# Nanobody variants against a post-transcriptional regulator from Bacillota

Target sequence: MTKEEIWEMTLPRYLRNDIEAYVKGVEENSSLLDCLWGEVYGSINSALYSYVISDEQARFLRKKYLGINLEDDEHVD

Starting nanobody binder, numbered sequentially along the chain: QLQLVESGGGLVQAGGSMRLSCAASRNVVKNFVGWHRQAPGKQRELVAKIIATFTSPADSVKGRFTISRDNTKNTVYLQMNSLKVEDTAVYYCAARRPFREKLYWGQGTQVTVSS

Predicted complex (target, then binder):
């Protein structure tokens, strides 16, 4: 396993559960992907604001799972 | 507005390989991006999708088709291997953001697989 995969095993259960559900939803082409995406986003924020993960760790998870990074943009058309 | 342009289609023999490209007018890493295809007389169907770092091929093409992305070129690819006559279709790329209903489509590129 990579260092990142080992660290991800230490995340809070609620965040790991949301990530697992989202990844499974992507694999199964779920009709609920928007909700699953939103739950991961919310759970990352919860972990960040409760100081369980750092800013850098939150950015990593957002990029890996949600495709978000600081340079992307706001063109939401 | 987001613009998508497909390329790379053409004629290929069964068993062959082909790579399609979908050039986007801006970065699409935040988007749900998919390749779809439509054969004559059939409904358009999802073939593969990519969301952030995750990819998911449809069952009908699993093991043969791979979707990937090059963010430096704002381009999403569909690598098609072991092509079959039933893969003949117009292939489209499409993108939308989570929580947005607007789906952007390219113009399509024809893929024809001959036996």
């Amino acid at each position: 396993m990579t260092k990142e995969e080992i660290w991800e095993m230490t995340l809070p259960r609620y965040l790991r559960n949301d990530i697992e559900a989202y990844v499974k939803g992507v694999e199964e082409n779920s009709s609920l992907l928007d909700c699953l995406w939103g739950e991961v986003y919310g759970s990352i924020n919860s972990a960040l604001y409760s100081y369980v993960i750092s800013d850098e760790q939150a950015r990593f998870l957002r990029k890996k799972y949600l495709g978000i990074n600081l340079e992307d943009d706001e063109h939401v058309d | 507005q987001l613009q998508l342009v497909e390329s790379g289609g053409g004629l290929v023999q069964a068993g062959g390989s082909m790579r399609l490209s979908c050039a986007a007018s801006r970065n699409v890493v935040k988007n749900f991006v998919g390749w779809h295809r439509q054969a004559p007389g059939k409904q358009r169907e999802l073939v593969a999708k990519i969301i952030a770092t995750f990819t998911s091929p449809a069952d009908s093409v699993k093991g043969r088709f791979t979707i990937s992305r090059d963010n430096t070129k704002n381009t999403v690819y569909l690598q098609m291997n072991s092509l079959k006559v039933e893969d003949t279709a117009v292939y489209y790329c499409a993108a939308r953001r989570p929580f947005r209903e607007k789906l952007y489509w390219g113009q399509g590129t024809q893929v024809t697989v001959s036996s």

All structures and effects described here are computed predictions, and none has been checked by experiment.

## The CDR loops at the target surface

The first variant changes binder alanine 52 to isoleucine, and the result is a predicted loss of binding. In the starting design, Ala52 of CDR2 rests against target Tyr65 and Leu66. With isoleucine, the nanobody cannot be placed reliably on the target, perhaps because a branched side chain needs more room than the site offers. The starting sequence remains the working design, the best so far and the basis for comparison.

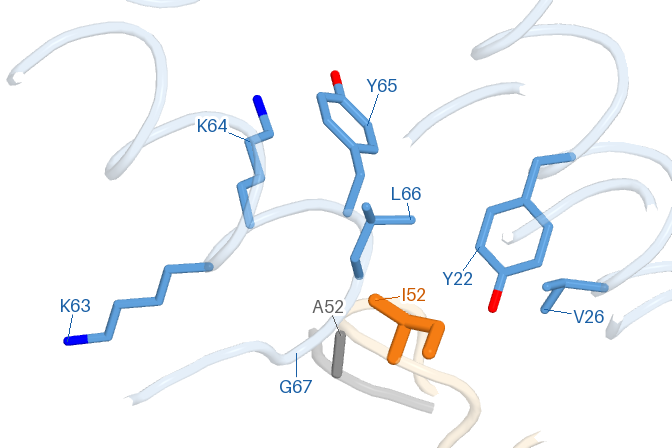
Binder alanine 52 to isoleucine near target Tyr65 and Leu66, with the old side chain gray, the new one orange and target residues blue. These views use one predicted model apiece and draw its polar contacts as dashes; the text goes by what most predictions agree on, which may be fewer bonds.

Changing arginine 96 to tyrosine and tyrosine 104 to arginine, both in CDR3, is predicted to diminish binding. Binder Arg96 forms a salt bridge with target Asp34, while Tyr104 only grazes target Asp77. The variant's binding geometry is uncertain. Removing the charge pair is a plausible cause, although the effects of the two mutations cannot be separated. Neither is kept.

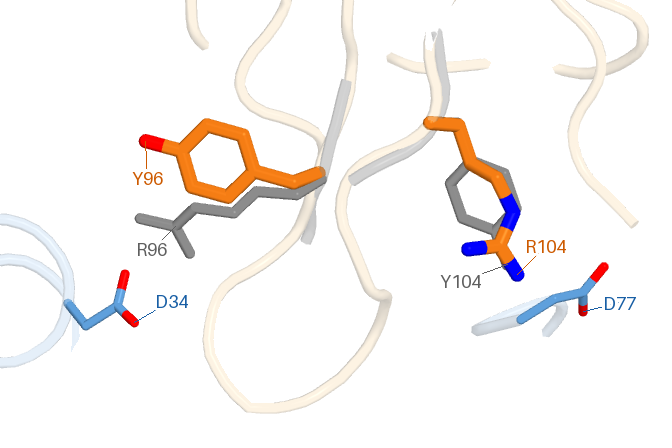
Binder arginine 96 to tyrosine and tyrosine 104 to arginine, overlaid on the earlier design's pose, with target Asp34 and Asp77.

Valine 29 to aspartate in CDR1, paired with proline 98 to leucine in CDR3, gives a predicted loss. Binder Val29 lies against target Gly67, and binder Pro98 against target Trp37. No dependable arrangement emerges for the variant, which is set aside. Aspartate adds a negative charge near an acidic stretch of the target, and leucine removes a ring that restrains the loop, so either could be responsible.

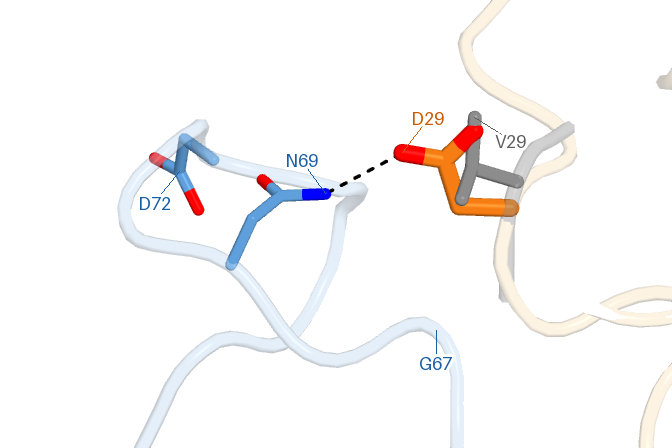
Binder valine 29 to aspartate, with target Gly67, Asn69 and Asp72.

Back in CDR2, alanine 52 to serine is predicted to diminish binding. The fit against target Tyr65 and Leu66 gives way to an uncertain placement. Serine adds only a hydroxyl, but burying a polar group without a hydrogen-bond partner is costly. Together with the isoleucine result, this suggests a site suited to something both small and nonpolar, and alanine stays.

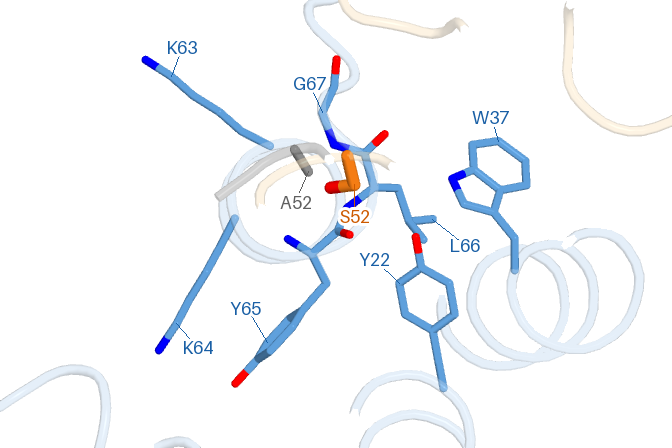
Binder alanine 52 to serine, with target Tyr22, Trp37, Tyr65 and Leu66.

Mutating binder lysine 102 to histidine leaves predicted binding about the same. Neither side chain makes a lasting contact from this CDR3 position, which probably explains the tolerance. Elsewhere, binder Lys30 loses touch with target Ile68 and Asp72 at no evident cost. The working design keeps Lys102.

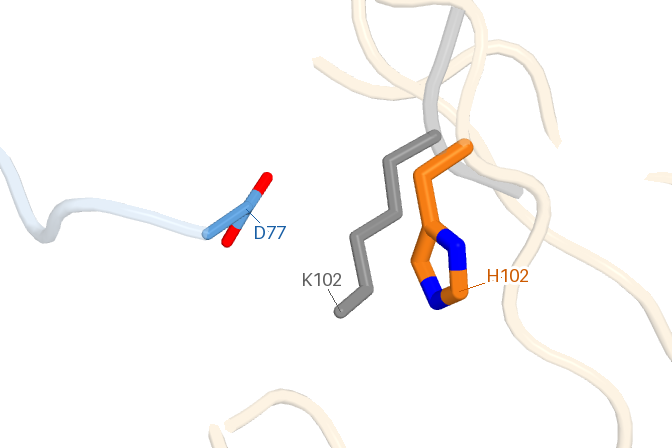
Binder lysine 102 to histidine, with target Asp77.

## CDR2 and CDR1 along the target's helices and adjoining loop

Binder phenylalanine 54 to leucine brings a large predicted gain. From CDR2, Phe54 contacts target Val23 and Tyr65. Leucine keeps these partners and also reaches target Tyr22 and Val26, engaging more of this hydrophobic helical surface. Its smaller, branched side chain probably nestles where a flat ring fits less well, a reminder that shape can matter more than size.

Farther away, binder Leu46 now meets target Asn29 and binder Arg97 meets target Asp77, while binder Lys30 and Phe32 let go of target Ile68 and Leu33, respectively. This variant becomes the working design.

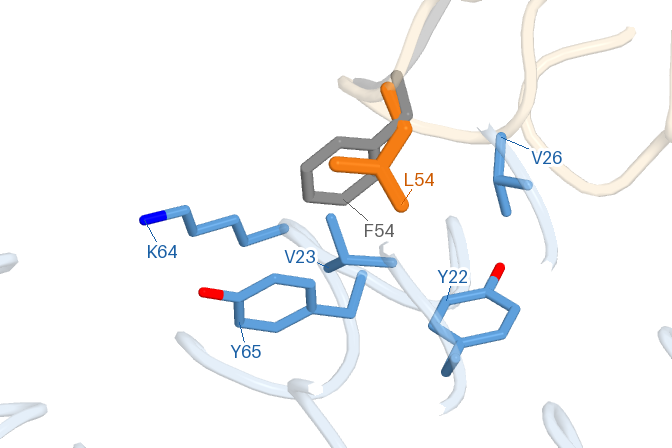
Binder phenylalanine 54 to leucine, with target Tyr22, Val23, Val26 and Tyr65.

Combining binder lysine 30 to isoleucine with threonine 55 to proline is predicted to diminish binding greatly. Lys30 lies against target Asp72, whereas isoleucine only brushes target Leu66, Gly67 and Ile68. Binder position 55 has no persistent contact before or after, but nearby Thr53 loses its backbone-to-backbone hydrogen bond with target Lys64, and Ser56 no longer leans on target Glu27.

Proline restricts the backbone and may distort CDR2 without itself touching the target, though the loss of lysine could also contribute. New contacts from binder Asn27 to target Asp72 and binder Phe32 to target Leu33 evidently do not compensate, and both mutations are dropped.

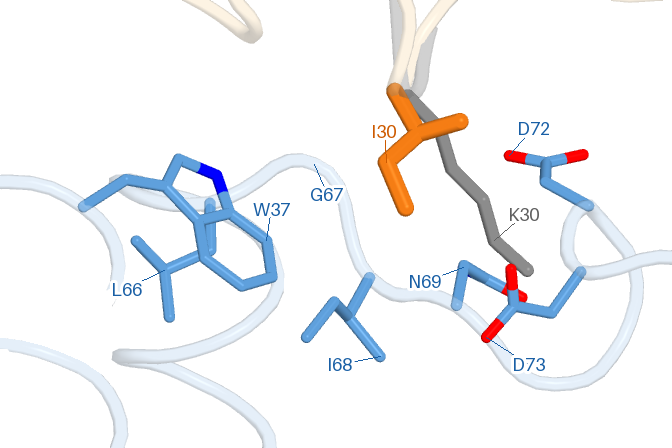
Binder lysine 30 to isoleucine, with target Leu66, Gly67, Ile68 and Asp72.

## CDR3 and CDR1 around target Trp37 and the acidic tail

A variant with binder arginine 26 to asparagine and proline 98 to leucine shows a large predicted loss. The faint contact of Arg26 with target Asp77 disappears. Leu98 still meets target Trp37, but the nanobody shifts, separating binder Phe32 from that tryptophan, Leu46 from target Asn29 and Ser56 from its close fit against target Glu27. A local contact can thus survive while the wider interface suffers. The working design is unchanged.

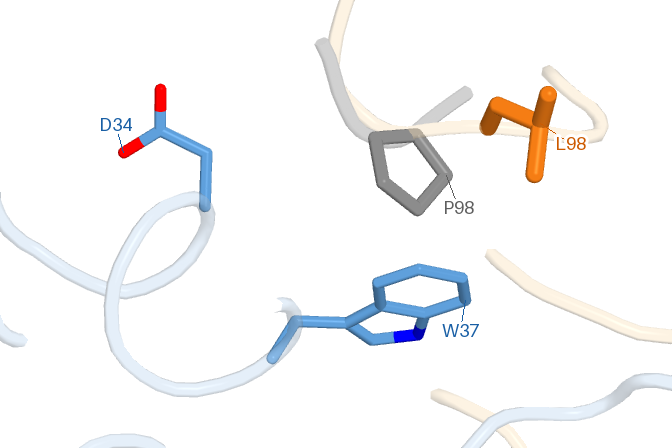
Binder proline 98 to leucine, with target Asp34 and Trp37.

In CDR3, phenylalanine 99 to proline is predicted to diminish binding. Binder Phe99 covers target Asp34, Trp37 and Gly38, and its backbone forms a hydrogen bond to Asp34. Proline touches only Asp34 and loses that bond. It has neither a broad aromatic ring nor a backbone amide hydrogen, and both absences may matter. Binder Arg97 and Arg100 also lose contacts with target Asp77. Phe99 is retained.

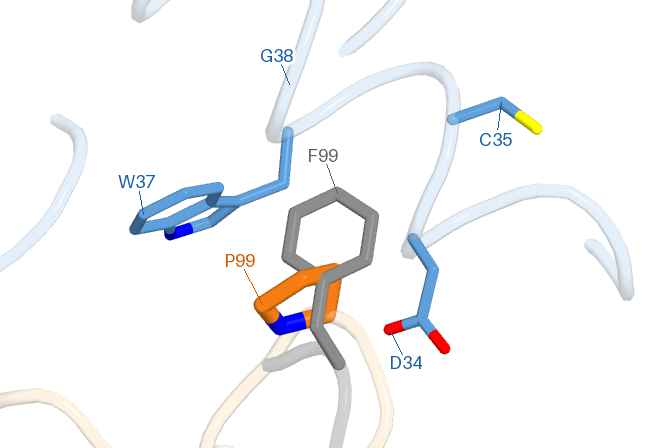
Binder phenylalanine 99 to proline, with target Asp34, Trp37 and Gly38.

On its own, binder arginine 26 to asparagine makes little difference to predicted binding. The light touch on target Asp77 is lost again and appears dispensable. This points to leucine 98 as the likely source of the large loss in the earlier pair, although the two mutations could interact. Arg26 stays in the working design.

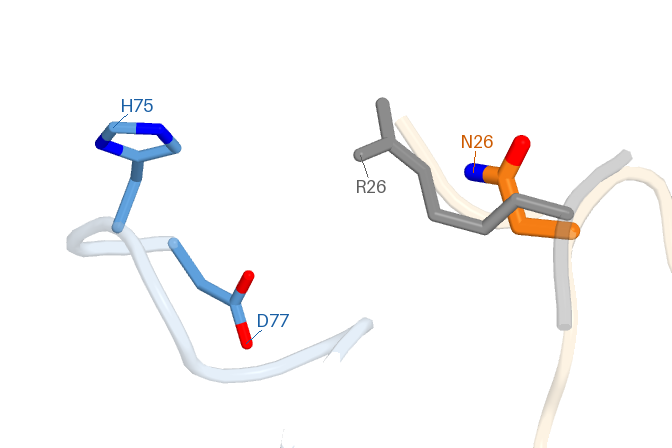
Binder arginine 26 to asparagine, with target His75 and Asp77.

With binder asparagine 27 to histidine, predicted binding is essentially unchanged. Histidine sits more fully against target Asp72, which asparagine only skims. Meanwhile, binder Phe32 trades target Trp37 for Leu33. A closer contact at one position need not improve the whole complex, and the mutation is not carried forward.

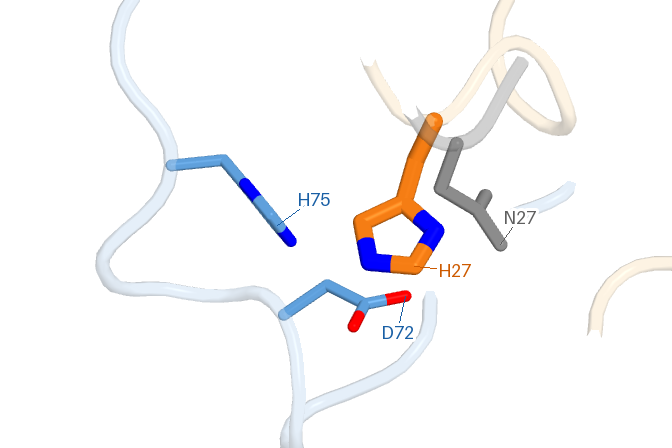
Binder asparagine 27 to histidine, with target Asp72 and His75.

Binder valine 29 to asparagine is predicted to boost binding. Both side chains rest on target Gly67, so the direct contact does not explain the gain. Nearby, binder Lys30 regains target Ile68 and binder Phe32 regains target Leu33, suggesting that asparagine may let CDR1 settle more favorably. The earlier aspartate here came with leucine 98, so it offers no clean comparison. Asn29 joins Leu54 in the working design.

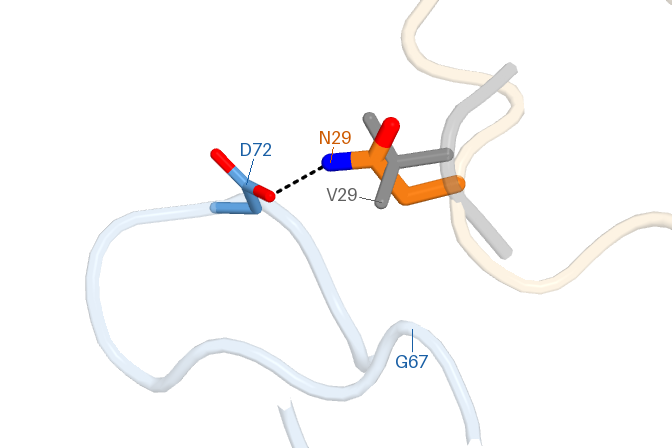
Binder valine 29 to asparagine, with target Gly67 and Asp72.

Changing lysine 30 to phenylalanine and phenylalanine 32 to tyrosine in CDR1 produces a large predicted loss. Binder Lys30 and Phe32 contact target Ile68 and Leu33, respectively, but the variant has no trustworthy placement. One mutation swaps a flexible, charged chain for a rigid ring, and the other adds a hydroxyl beside a hydrophobic surface. Either might disturb the fit, and neither is adopted.

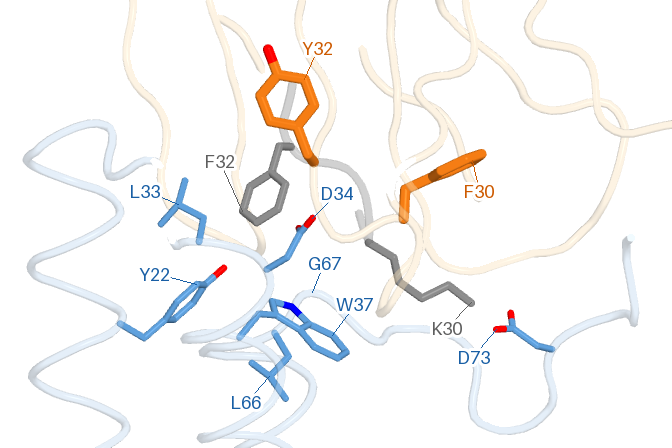
Binder lysine 30 to phenylalanine and phenylalanine 32 to tyrosine, with target Leu33, Trp37, Leu66 and Gly67.

Together, binder arginine 97 to leucine and phenylalanine 99 to valine are predicted to diminish binding sharply. In the working design, Arg97 forms a salt bridge with target Asp77, and Phe99 spans target Asp34, Trp37 and Gly38. Leucine cannot pair with a charge, and valine offers much less surface than phenylalanine. The new complex is too uncertain to interpret, and the loss cannot be assigned to either mutation alone. Both are discarded.

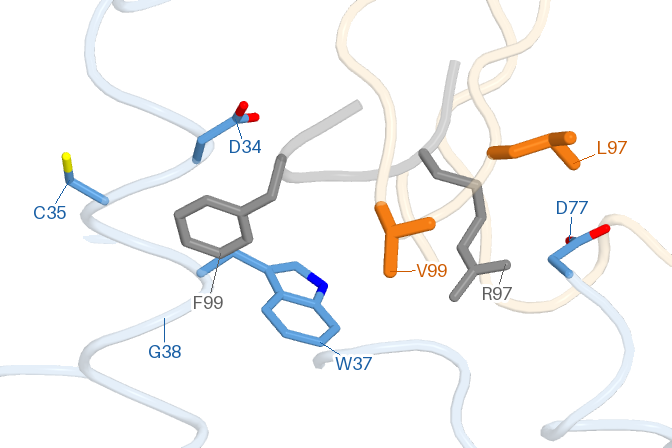
Binder phenylalanine 99 to valine and arginine 97 to leucine, overlaid on the earlier design's pose, with target Asp34, Trp37, Gly38 and Asp77.

A large predicted loss follows from binder proline 98 to threonine alone. Pro98 sits against target Trp37, and with threonine no convincing bound arrangement is found. Proline rings often fit well against aromatic faces, and they also stiffen loops. Since both leucine-containing variants fare poorly too, hydrophobicity alone is probably insufficient here. Proline stays.

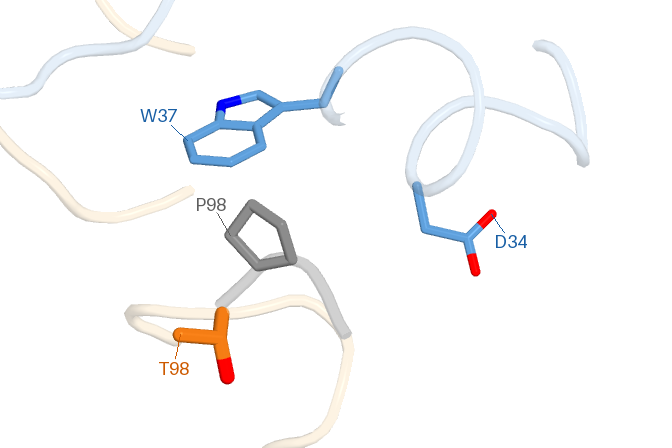
Binder proline 98 to threonine, with target Asp34 and Trp37.

## The edge of CDR2 near target Glu27

Binder serine 56 to glycine, together with proline 57 to tyrosine, yields a predicted gain. Ser56 lies against target Val26 and Glu27 and forms hydrogen bonds to their backbone, whereas glycine only grazes them. Tyr57 lightly touches target Glu27, where Pro57 has no regular partner, and binder Lys49 gains contact with target Leu33.

These contacts do not readily explain the gain, since hydrogen bonds are given up. Both mutations allow more backbone freedom, which might help CDR2 seat itself, but neither can be credited separately. Both enter the working design.

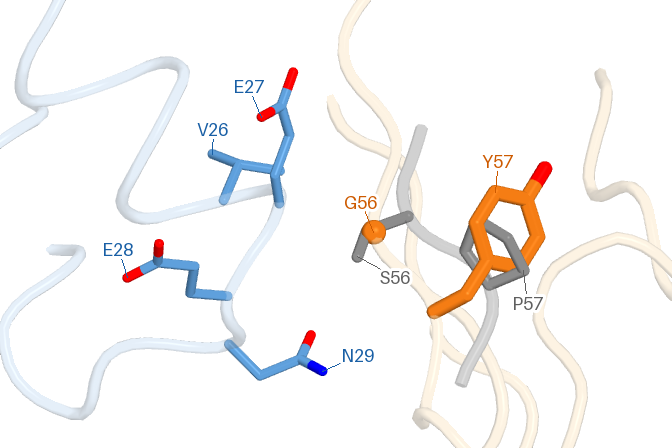
Binder serine 56 to glycine and proline 57 to tyrosine, with target Val26, Glu27, Glu28 and Asn29.

## The interface as a whole

The best design overall carries valine 29 to asparagine, phenylalanine 54 to leucine, serine 56 to glycine and proline 57 to tyrosine. It shows a large predicted gain over the start, and its interface is modelled with confidence.

Final nanobody sequence: QLQLVESGGGLVQAGGSMRLSCAASRNVNKNFVGWHRQAPGKQRELVAKIIATLTGYADSVKGRFTISRDNTKNTVYLQMNSLKVEDTAVYYCAARRPFREKLYWGQGTQVTVSS

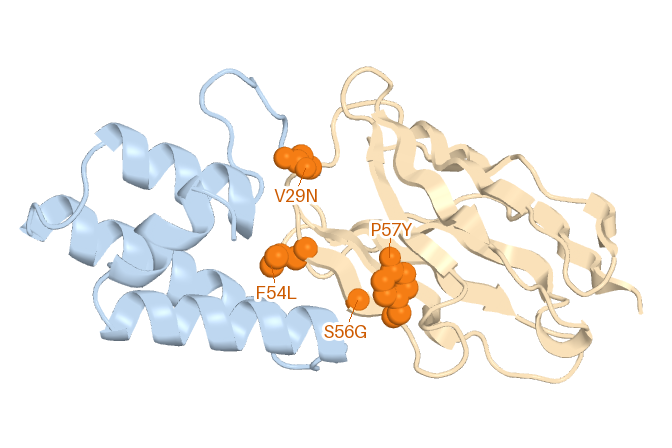
The whole final complex, with the target pale blue, the binder pale orange and side chains that differ from the start as orange spheres.

The predictions favor a CDR2 that fits closely against the target's hydrophobic helical surface. That means a branched leucine at binder position 54, facing target Tyr22, Val23, Val26 and Tyr65, and a small nonpolar alanine at 52, facing target Tyr65 and Leu66. Binder Ile51 on target Val26 and Thr53 bonded to the backbone of target Lys64 add to this patch, though neither is varied. Binder Gly56 and Tyr57 are favored as a pair.

In CDR3, the favored arrangement keeps a rigid Pro98 and an aromatic Phe99 against target Trp37, with positively charged Arg96 and Arg97 opposite target Asp34 and Asp77. The evidence for these arginines comes only from modelled contacts and paired mutations. In CDR1, asparagine is preferred to valine at 29, with Lys30 and Phe32 retained, while the substitutions at 26 and 27, like that at 102 in CDR3, matter little.

The predictions argue against added bulk or polarity at binder position 52, replacing Pro98, and placing proline at 99. They also suggest caution with combinations that remove the CDR3 salt bridges, put proline at 55, or replace Lys30 with a hydrophobic residue.